A protein surface that mixes oily side chains with charged and polar ones poses a double problem: a partner must cover the first kind without stranding the second away from water. The site considered here, on a ComF family protein, presents such a mixture across helices and adjoining loops. Its partner is a 64-residue minibinder. All structures and outcomes below are computed predictions rather than measurements, and real binding may differ.

Target sequence: MNNRPSLHHRALYQYNDAMRLFMQQYKFNCDYKLRKIFNRELINLVHTSDMDLVVAVPVSQHTMMTRGFNQVASLLEGIELTEALQVKVTKKIQQSHSNSRARMKREQPFSIIDEKIIEGQSILLVDDVYTTGSTLHHAADLLLAHGADSVKSISLAR

Starting binder: MTKEEVKQILKDIGLSDKDAKIVLQFYDLLVNPLGPELSEEEIDEKVKYFIKYIKQNAEKRKKQ

The predicted pose of the binder on its target:
């Protein structure tokens, strides 16, 4: 049991086989047109959260170069997004001999772009799918450590 | 559309039982009262769009 404070998370839909297929088509077949299917209800969820800033979970530079878009940001077309997080670029692969799977769950994958934009703000994190919540918890922990007033999260599916 | 009307469409276009089940799971997501409130028009549009994608994927598998 971890001692981490609970992250308040809401999802619009259950993550069943149909949603999994949708996400596969959307993310990996680069079917950008699918971004509109759930846009209205995501915008409504963002608005009802009543948070100061909206931050999409970022994708790596490699993913942007290969896929061509941030799948979360595209689902949120029409919402002003704040670029508060970026994916760390790491060139060190050593020192992962002990337990790579457990280590990857503990490592912080993100860095802060600019502390000034998050200081004192309530922040809504958005991801496409919530599974274990590890990514969102790492993002929330980082934002809180660097001055965010509060963090909540939403996703399309859980 | 009702779930029975969707089932009839899926039979008419000849989807496999596996693909039809996935479409019906999608329908169930949209009509779930615990999910977002959607109009009948929104549900119909989303269902028709998803059927189109499932059918296209099935046709791709047959061409290979």
């Amino acid at each position: 049991m971890n001692n981490r404070p609970s992250l308040h998370h809401r999802a619009l839909y259950q993550y069943n086989d149909a949603m999994r297929l949708f996400m596969q088509q959307y993310k990996f077949n680069c079917d950008y047109k699918l971004r509109k299917i759930f846009n209205r209800e995501l915008i409504n969820l963002v608005h009802t959260s009543d948070m100061d800033l909206v931050v999409a979970v970022p994708v790596s530079q490699h993913t942007m170069m290969t896929r061509g878009f941030n799948q979360v940001a595209s689902l949120l077309e029409g919402i002003e997004l704040t670029e508060a997080l970026q994916v760390k670029v790491t060139k060190k692969i050593q020192q992962s001999h002990s337990n790579s799977r457990a280590r990857m769950k503990r490592e912080q994958p993100f860095s802060i772009i600019d502390e000034k934009i998050i200081e004192g703000q309530s922040i809504l994190l958005v991801d496409d799918v919530y599974t274990t919540g590890s990514t969102l918890h790492h993002a929330a922990d980082l934002l809180l450590a660097h001055g965010a007033d509060s963090v909540k999260s939403i996703s399309l599916a859980r | 559309m009702t779930k029975e009307e969707v089932k009839q469409i899926l039979k008419d276009i000849g989807l496999s039982d596996k693909d039809a089940k996935i479409v019906l799971q999608f329908y169930d997501l949209l009509v779930n009262p615990l999910g977002p409130e959607l109009s009948e028009e929104e549900i119909d549009e989303k269902v028709k769009y998803f059927i189109k994608y499932i059918k296209q994927n099935a046709e791709k598998r047959k061409k290979q």

The binder meets the target with its second and third helices and the loop between them. Each mutant is made from the running best, initially the starting design, and its edits are carried forward only if it improves on that design.

The first mutant has asparagine in place of Phe26, whose ring on helix 2 rests against target Ala18 and Phe38. For binding to the target, the edit is predicted to be detrimental. Asn26 still reaches Ala18 but not Phe38, suggesting that a short, polar side chain cannot cover this nonpolar patch.

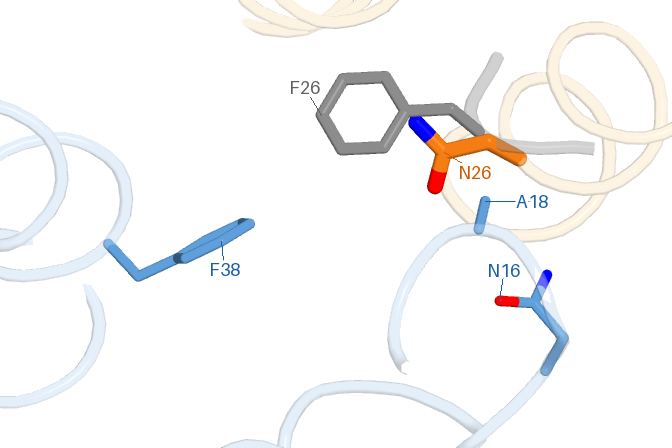
Asparagine (orange) in place of Phe26 (gray), with target Asn16, Ala18 and Phe38 in blue. These views use one predicted model apiece and draw its polar contacts as dashes; a bond that most other predictions lack is treated as absent in the text.

Methionine in place of binder Gln25 comes with alanine in place of Glu37. The glutamine makes a backbone hydrogen bond to target Asn16, while the loop glutamate has no steady partner. Against the target, this form is expected to perform worse than the running best. Met25 lies against target Asp17 and Ala18, while binder Ile22 and Phe26 lose Ala18. The methionine may displace its neighbours, although neither edit is tested alone.

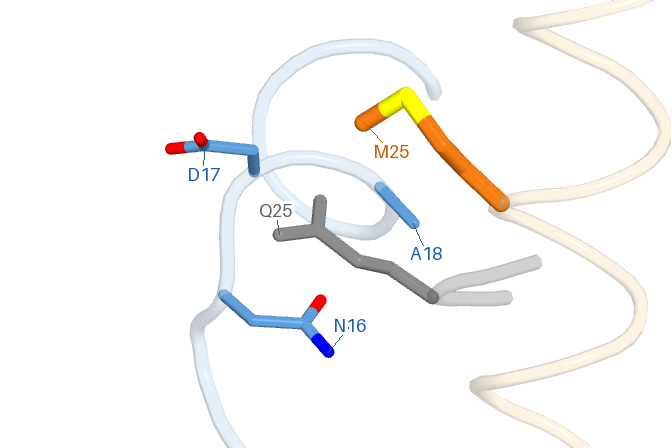
Methionine in place of binder Gln25, beside target Asn16, Asp17 and Ala18.

Tyrosine in place of Glu42 changes a helix 3 residue that forms a salt bridge with target Arg40. Relative to the running best, the predicted association is essentially unaltered. The ring lies along target Arg40 and Glu41, so packing plausibly compensates for the ion pair.

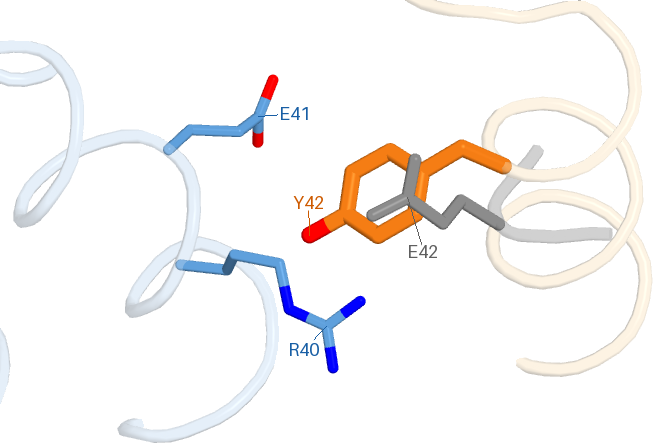
Tyrosine in place of Glu42, with target Arg40 and Glu41.

Another mutant has methionine in place of Phe26, the ring touching target Ala18 and Phe38. For this variant, we would expect binding on par with the running best's. Methionine keeps both contacts, though binder Gln25 loses its bond to target Asn16. Set beside asparagine, this suggests that nonpolar bulk matters more here than aromaticity.

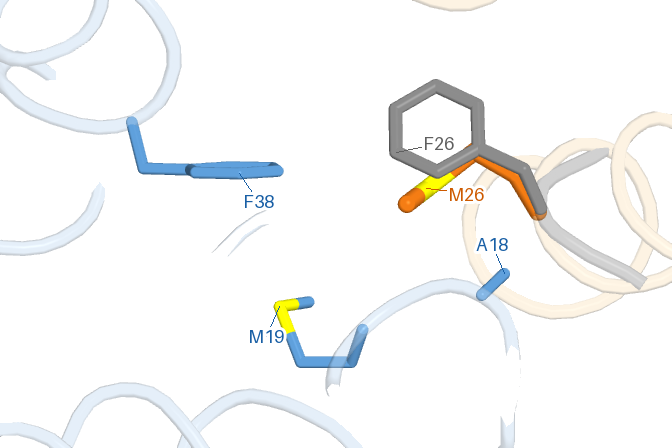
Methionine in place of Phe26, near target Ala18, Met19 and Phe38.

On helix 3, methionine in place of Tyr53 accompanies isoleucine in place of Asn57. The tyrosine hydrogen-bonds to target Asp31 and touches Leu34, and the asparagine hydrogen-bonds to target Gln25. The double change hurts predicted binding. The binder shifts, bringing Met53 to target Lys33 and Ile37 and leaving Ile57 without a steady partner. In this pose, the new packing apparently fails to repay the lost hydrogen bonds.

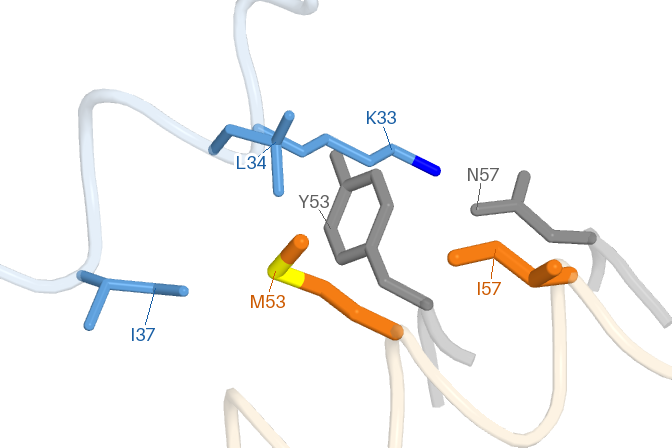
Methionine and isoleucine in place of Tyr53 and Asn57, near target Lys33, Leu34 and Ile37, with the old binder overlaid on the new pose.

Asparagine in place of Lys46 is paired with lysine in place of Tyr53. Lys46 hydrogen-bonds to the backbone of target Ile37 and pairs with Glu41, while Tyr53 meets target Asp31 and Leu34. For binding, the combination is computed to be detrimental. Asn46 merely touches Ile37, and Lys53 forms a salt bridge with Asp31 but leaves Leu34. That bridge seems insufficient to offset the combined losses.

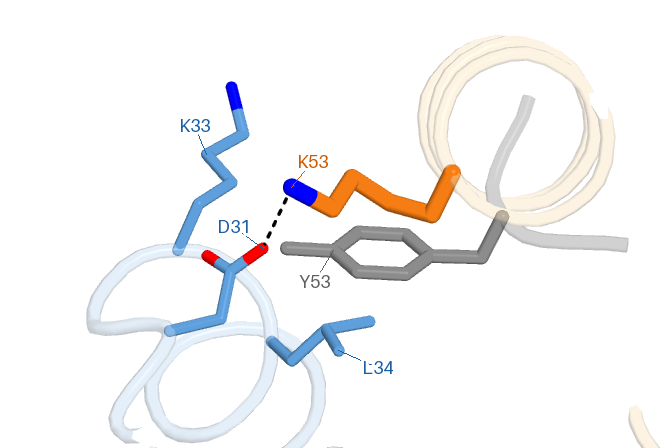
Lysine in place of Tyr53, with target Asp31, Lys33 and Leu34.

Tyrosine in place of Phe50 adds a hydroxyl to a helix 3 ring that only grazes target Ala18 and Leu21. Against the target, this form is predicted to perform better than the running best, and it is carried forward. Tyr50 hydrogen-bonds to target Gln25 and settles against Leu34 and Ile37, while binder Tyr49 and Gln56 gain hydrogen bonds to target Lys33. The hydroxyl probably anchors helix 3, outweighing some contacts lost from helix 2.

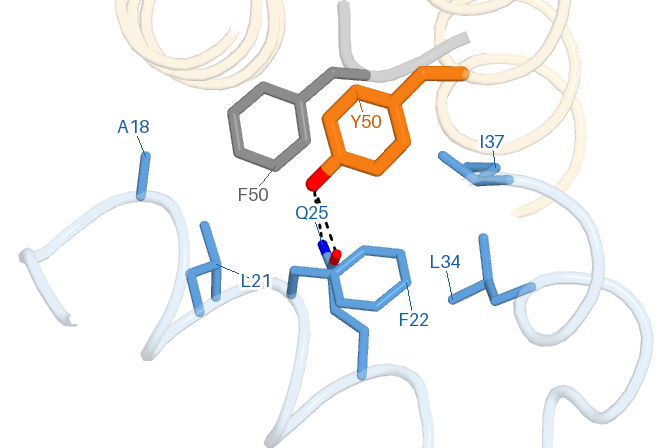
Tyrosine in place of Phe50, among target Ala18, Leu21, Gln25, Leu34 and Ile37.

The next mutant has valine in place of Leu30, which touches target Tyr13, and tyrosine in place of Leu38, a loop residue against target Glu41. Relative to the running best, these edits greatly weaken the predicted association. No reliable bound arrangement emerges, so contacts cannot explain the result.

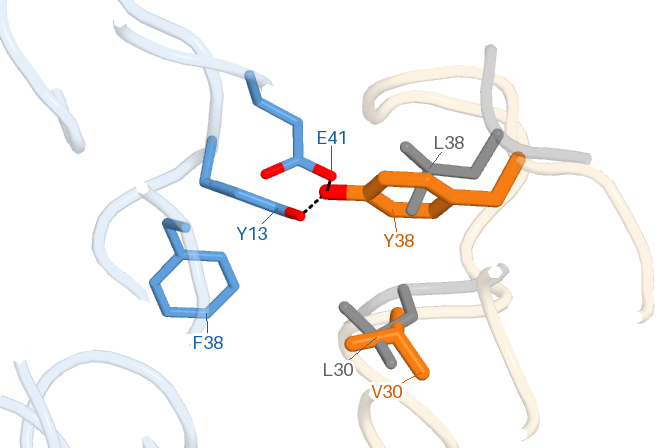
Valine and tyrosine in place of Leu30 and Leu38, with target Tyr13, Phe38 and Glu41.

Tyrosine in place of Leu29 alters another helix 2 neighbour of target Tyr13. For this variant, we would expect much weaker binding than the running best's. Yet the ring spreads over target Tyr13, Gln14, Asn16, Ala18 and Met19 and hydrogen-bonds to the Gln14 backbone. These contacts do not explain the loss, though so large a ring may fit only with strain.

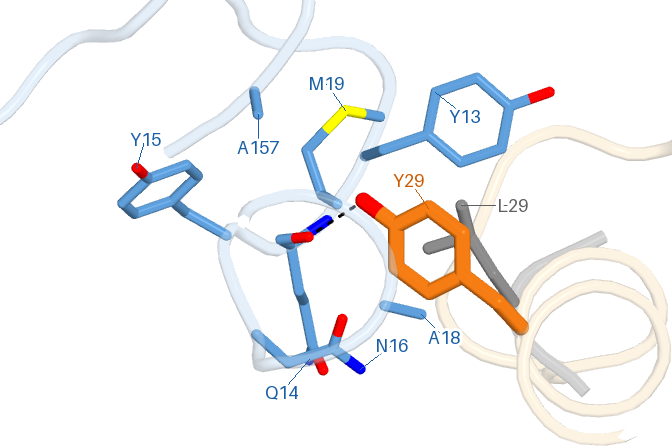
Tyrosine in place of Leu29, among target Tyr13, Gln14, Asn16, Ala18 and Met19.

Phenylalanine in place of Leu30 puts a ring where leucine meets target Tyr13. The change hurts modelled binding. Phe30 turns to target Ile37 and Phe38, both of which binder Phe26 loses. The larger residue appears to compete for surface that is already covered.

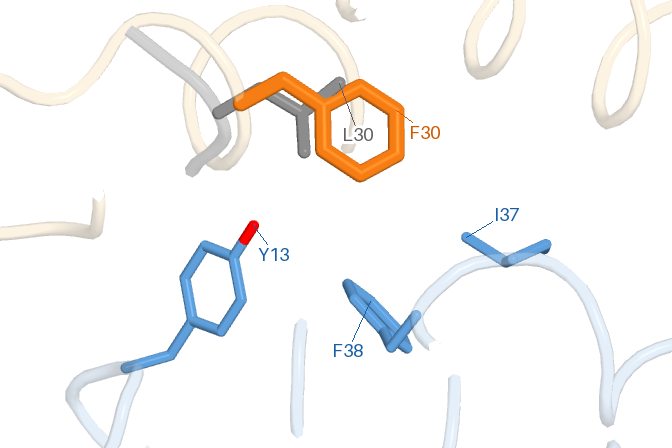
Phenylalanine in place of Leu30, with target Tyr13, Ile37 and Phe38.

Valine in place of Leu30, the partner of target Tyr13, is now combined with isoleucine in place of Lys60, which makes no lasting contact. For binding to the target, the pair is predicted to be detrimental. Val30 only brushes target Tyr13 and Phe38, Ile60 remains unengaged, and binder Tyr50 loses target Leu34. Valine may be too short, although its effect is not isolated.

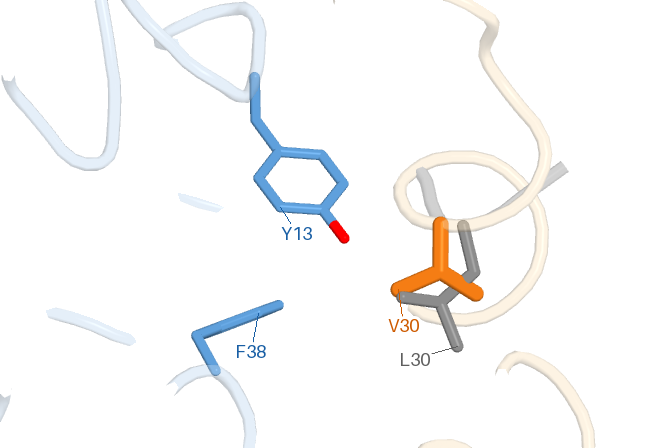
Valine in place of Leu30, near target Tyr13 and Phe38.

Aspartate in place of Phe26 comes with isoleucine in place of Pro36. In the running best, the ring covers target Ile37 and Phe38, and the loop proline touches target Tyr13. This form is expected to perform far worse than the running best, and it cannot be placed on the target with confidence. Burying a charge against nonpolar residues is a plausible cause.

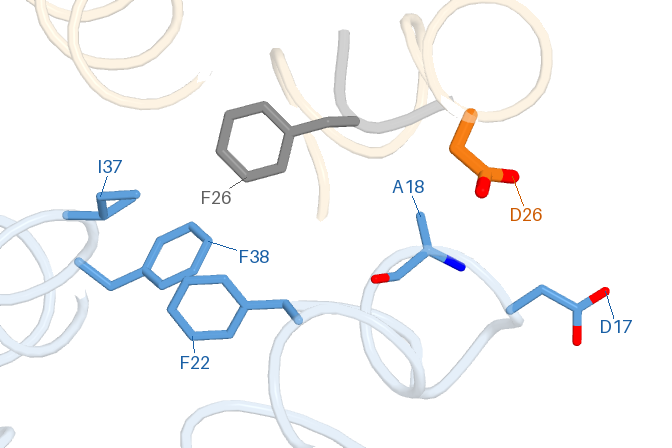
Aspartate in place of Phe26, overlaid on the earlier pose near target Phe22, Ile37 and Phe38.

Isoleucine in place of Pro36 is next paired with arginine in place of Lys46. The proline touches target Tyr13, and the lysine engages target Ile37 and Glu41. Relative to the running best, the computed association is about the same. Arginine preserves the backbone hydrogen bond and salt bridge, probably because it too is long and cationic, while Ile36 finds target Leu12, Asn44 and Leu45. Tolerance of Ile36 here points toward aspartate as the previous mutant's main liability.

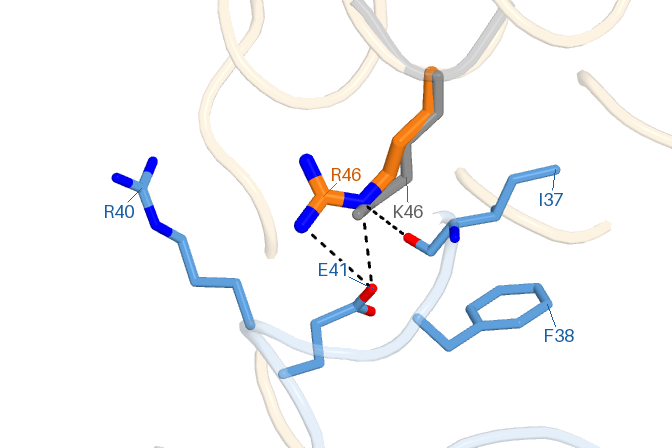
Arginine in place of Lys46, with target Ile37, Phe38, Arg40 and Glu41.

Glycine in place of Tyr49 removes a side chain that lies on target Ile37 and hydrogen-bonds to the backbone of target Lys33. We would expect this variant to bind far more weakly than the running best. Glycine makes no steady contact, and binder Gln56 also loses its bond to Lys33. Besides uncovering the target, the flexible glycine may destabilize helix 3.

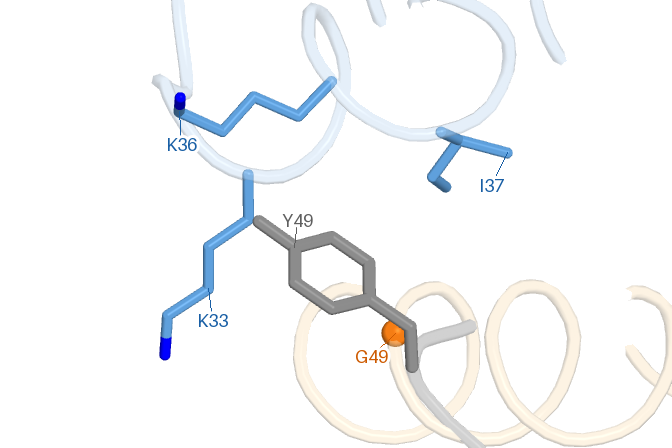
Glycine in place of Tyr49, beside target Lys33, Lys36 and Ile37.

Aspartate in place of Leu30 brings a charge to the position against target Tyr13. The change severely hurts predicted binding. Asp30 moves to target Gln14, making a hydrogen bond between backbones, while binder Phe26 loses target Phe38 and binder Lys46 loses its bond to target Ile37. The carboxylate's preference for water may pull the interface out of register.

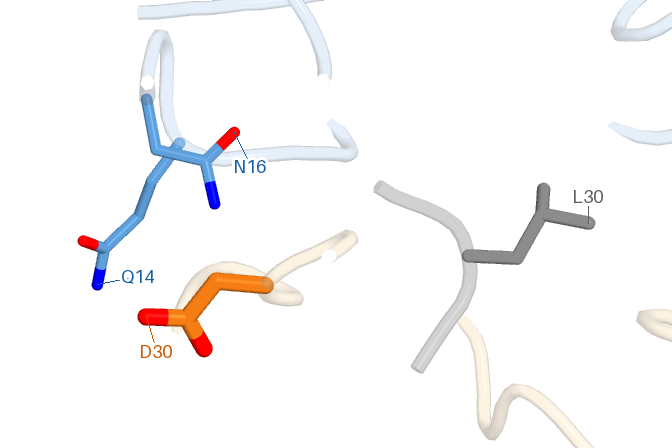
Aspartate in place of Leu30, near target Gln14 and Asn16, with the old binder overlaid on the new pose.

Leucine in place of Ile22 accompanies methionine in place of Tyr53. The helix 2 isoleucine touches target Leu21, while the tyrosine contacts target Gln25 and Leu34 and hydrogen-bonds to Asp31. For binding, the pair is predicted to be beneficial, and both edits are kept. The pose shifts, placing Leu22 against target Asp17 and Ala18, and Met53 against target Leu21, Phe22 and Gln25. Flexible methionine may suit this largely nonpolar patch, but the credit cannot be divided.

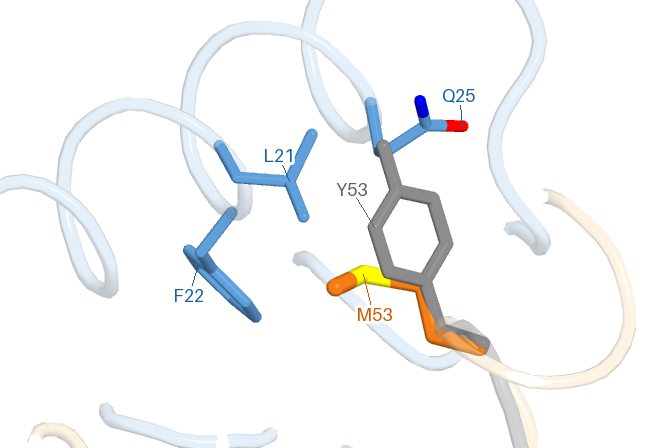
Methionine in place of Tyr53, near target Leu21, Phe22 and Gln25, with the old binder overlaid on the new pose.

Asparagine in place of Leu29 comes with isoleucine in place of Asn57. The leucine now touches target Gln14, Asn16 and Met19, and Asn57 hydrogen-bonds to target Gln25. Against the target, this form is expected to outperform the running best, and both edits are retained. Asn29 meets target Tyr13 and hydrogen-bonds to the Gln14 backbone, while Ile57 rests on target Leu21 and Gln25. A compact amide plausibly suits the loop backbone, and a hydrocarbon the helix face, though either could drive the gain.

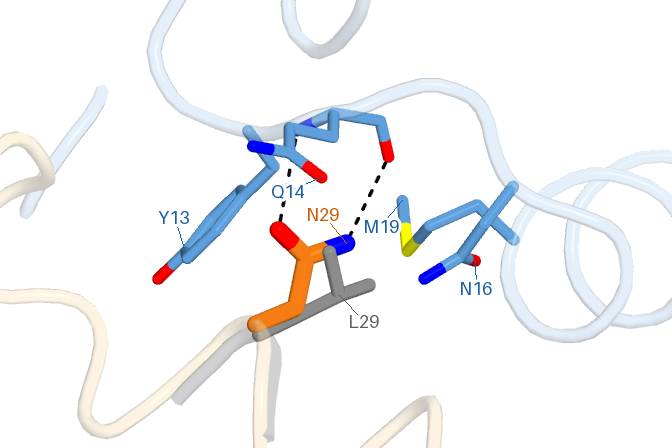
Asparagine in place of Leu29, with target Tyr13, Gln14, Asn16 and Met19.

This mutant is the best overall, with a confidently modelled interface and far better predicted binding than the start. It carries Leu22, Asn29, Tyr50, Met53 and Ile57. The last two are unfavorable together in the starting design, so their value seems to depend on their neighbours and the pose.

Final binder: MTKEEVKQILKDIGLSDKDAKLVLQFYDNLVNPLGPELSEEEIDEKVKYYIKMIKQIAEKRKKQ

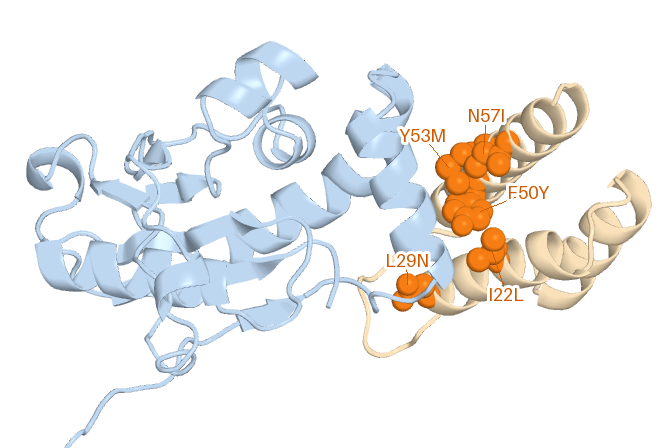
The final complex, with the target pale blue, the binder pale orange and side chains that differ from the start as orange spheres.

On binder helix 2, the predictions favor phenylalanine or methionine at position 26 against target Phe38, and leucine at 30 against target Tyr13. On helix 3, they favor a long cation at 46 to engage target Ile37 and Glu41, tyrosine at 49 over target Lys33 and Ile37, and tyrosine at 50. Tyr50 is the only improvement isolated, and in the final pose its hydrogen bond goes to the backbone of target Ala18. With it present, the predictions also favor nonpolar residues at 53 and 57 around target Leu21, accompanied by leucine at 22 and a small hydrogen-bonding residue at 29. Position 42 tolerates either glutamate or tyrosine. The predictions disfavor small polar or acidic residues at 26, an acid or a ring at 30, tyrosine at 29 and glycine at 49, even where the replacement makes new contacts of its own.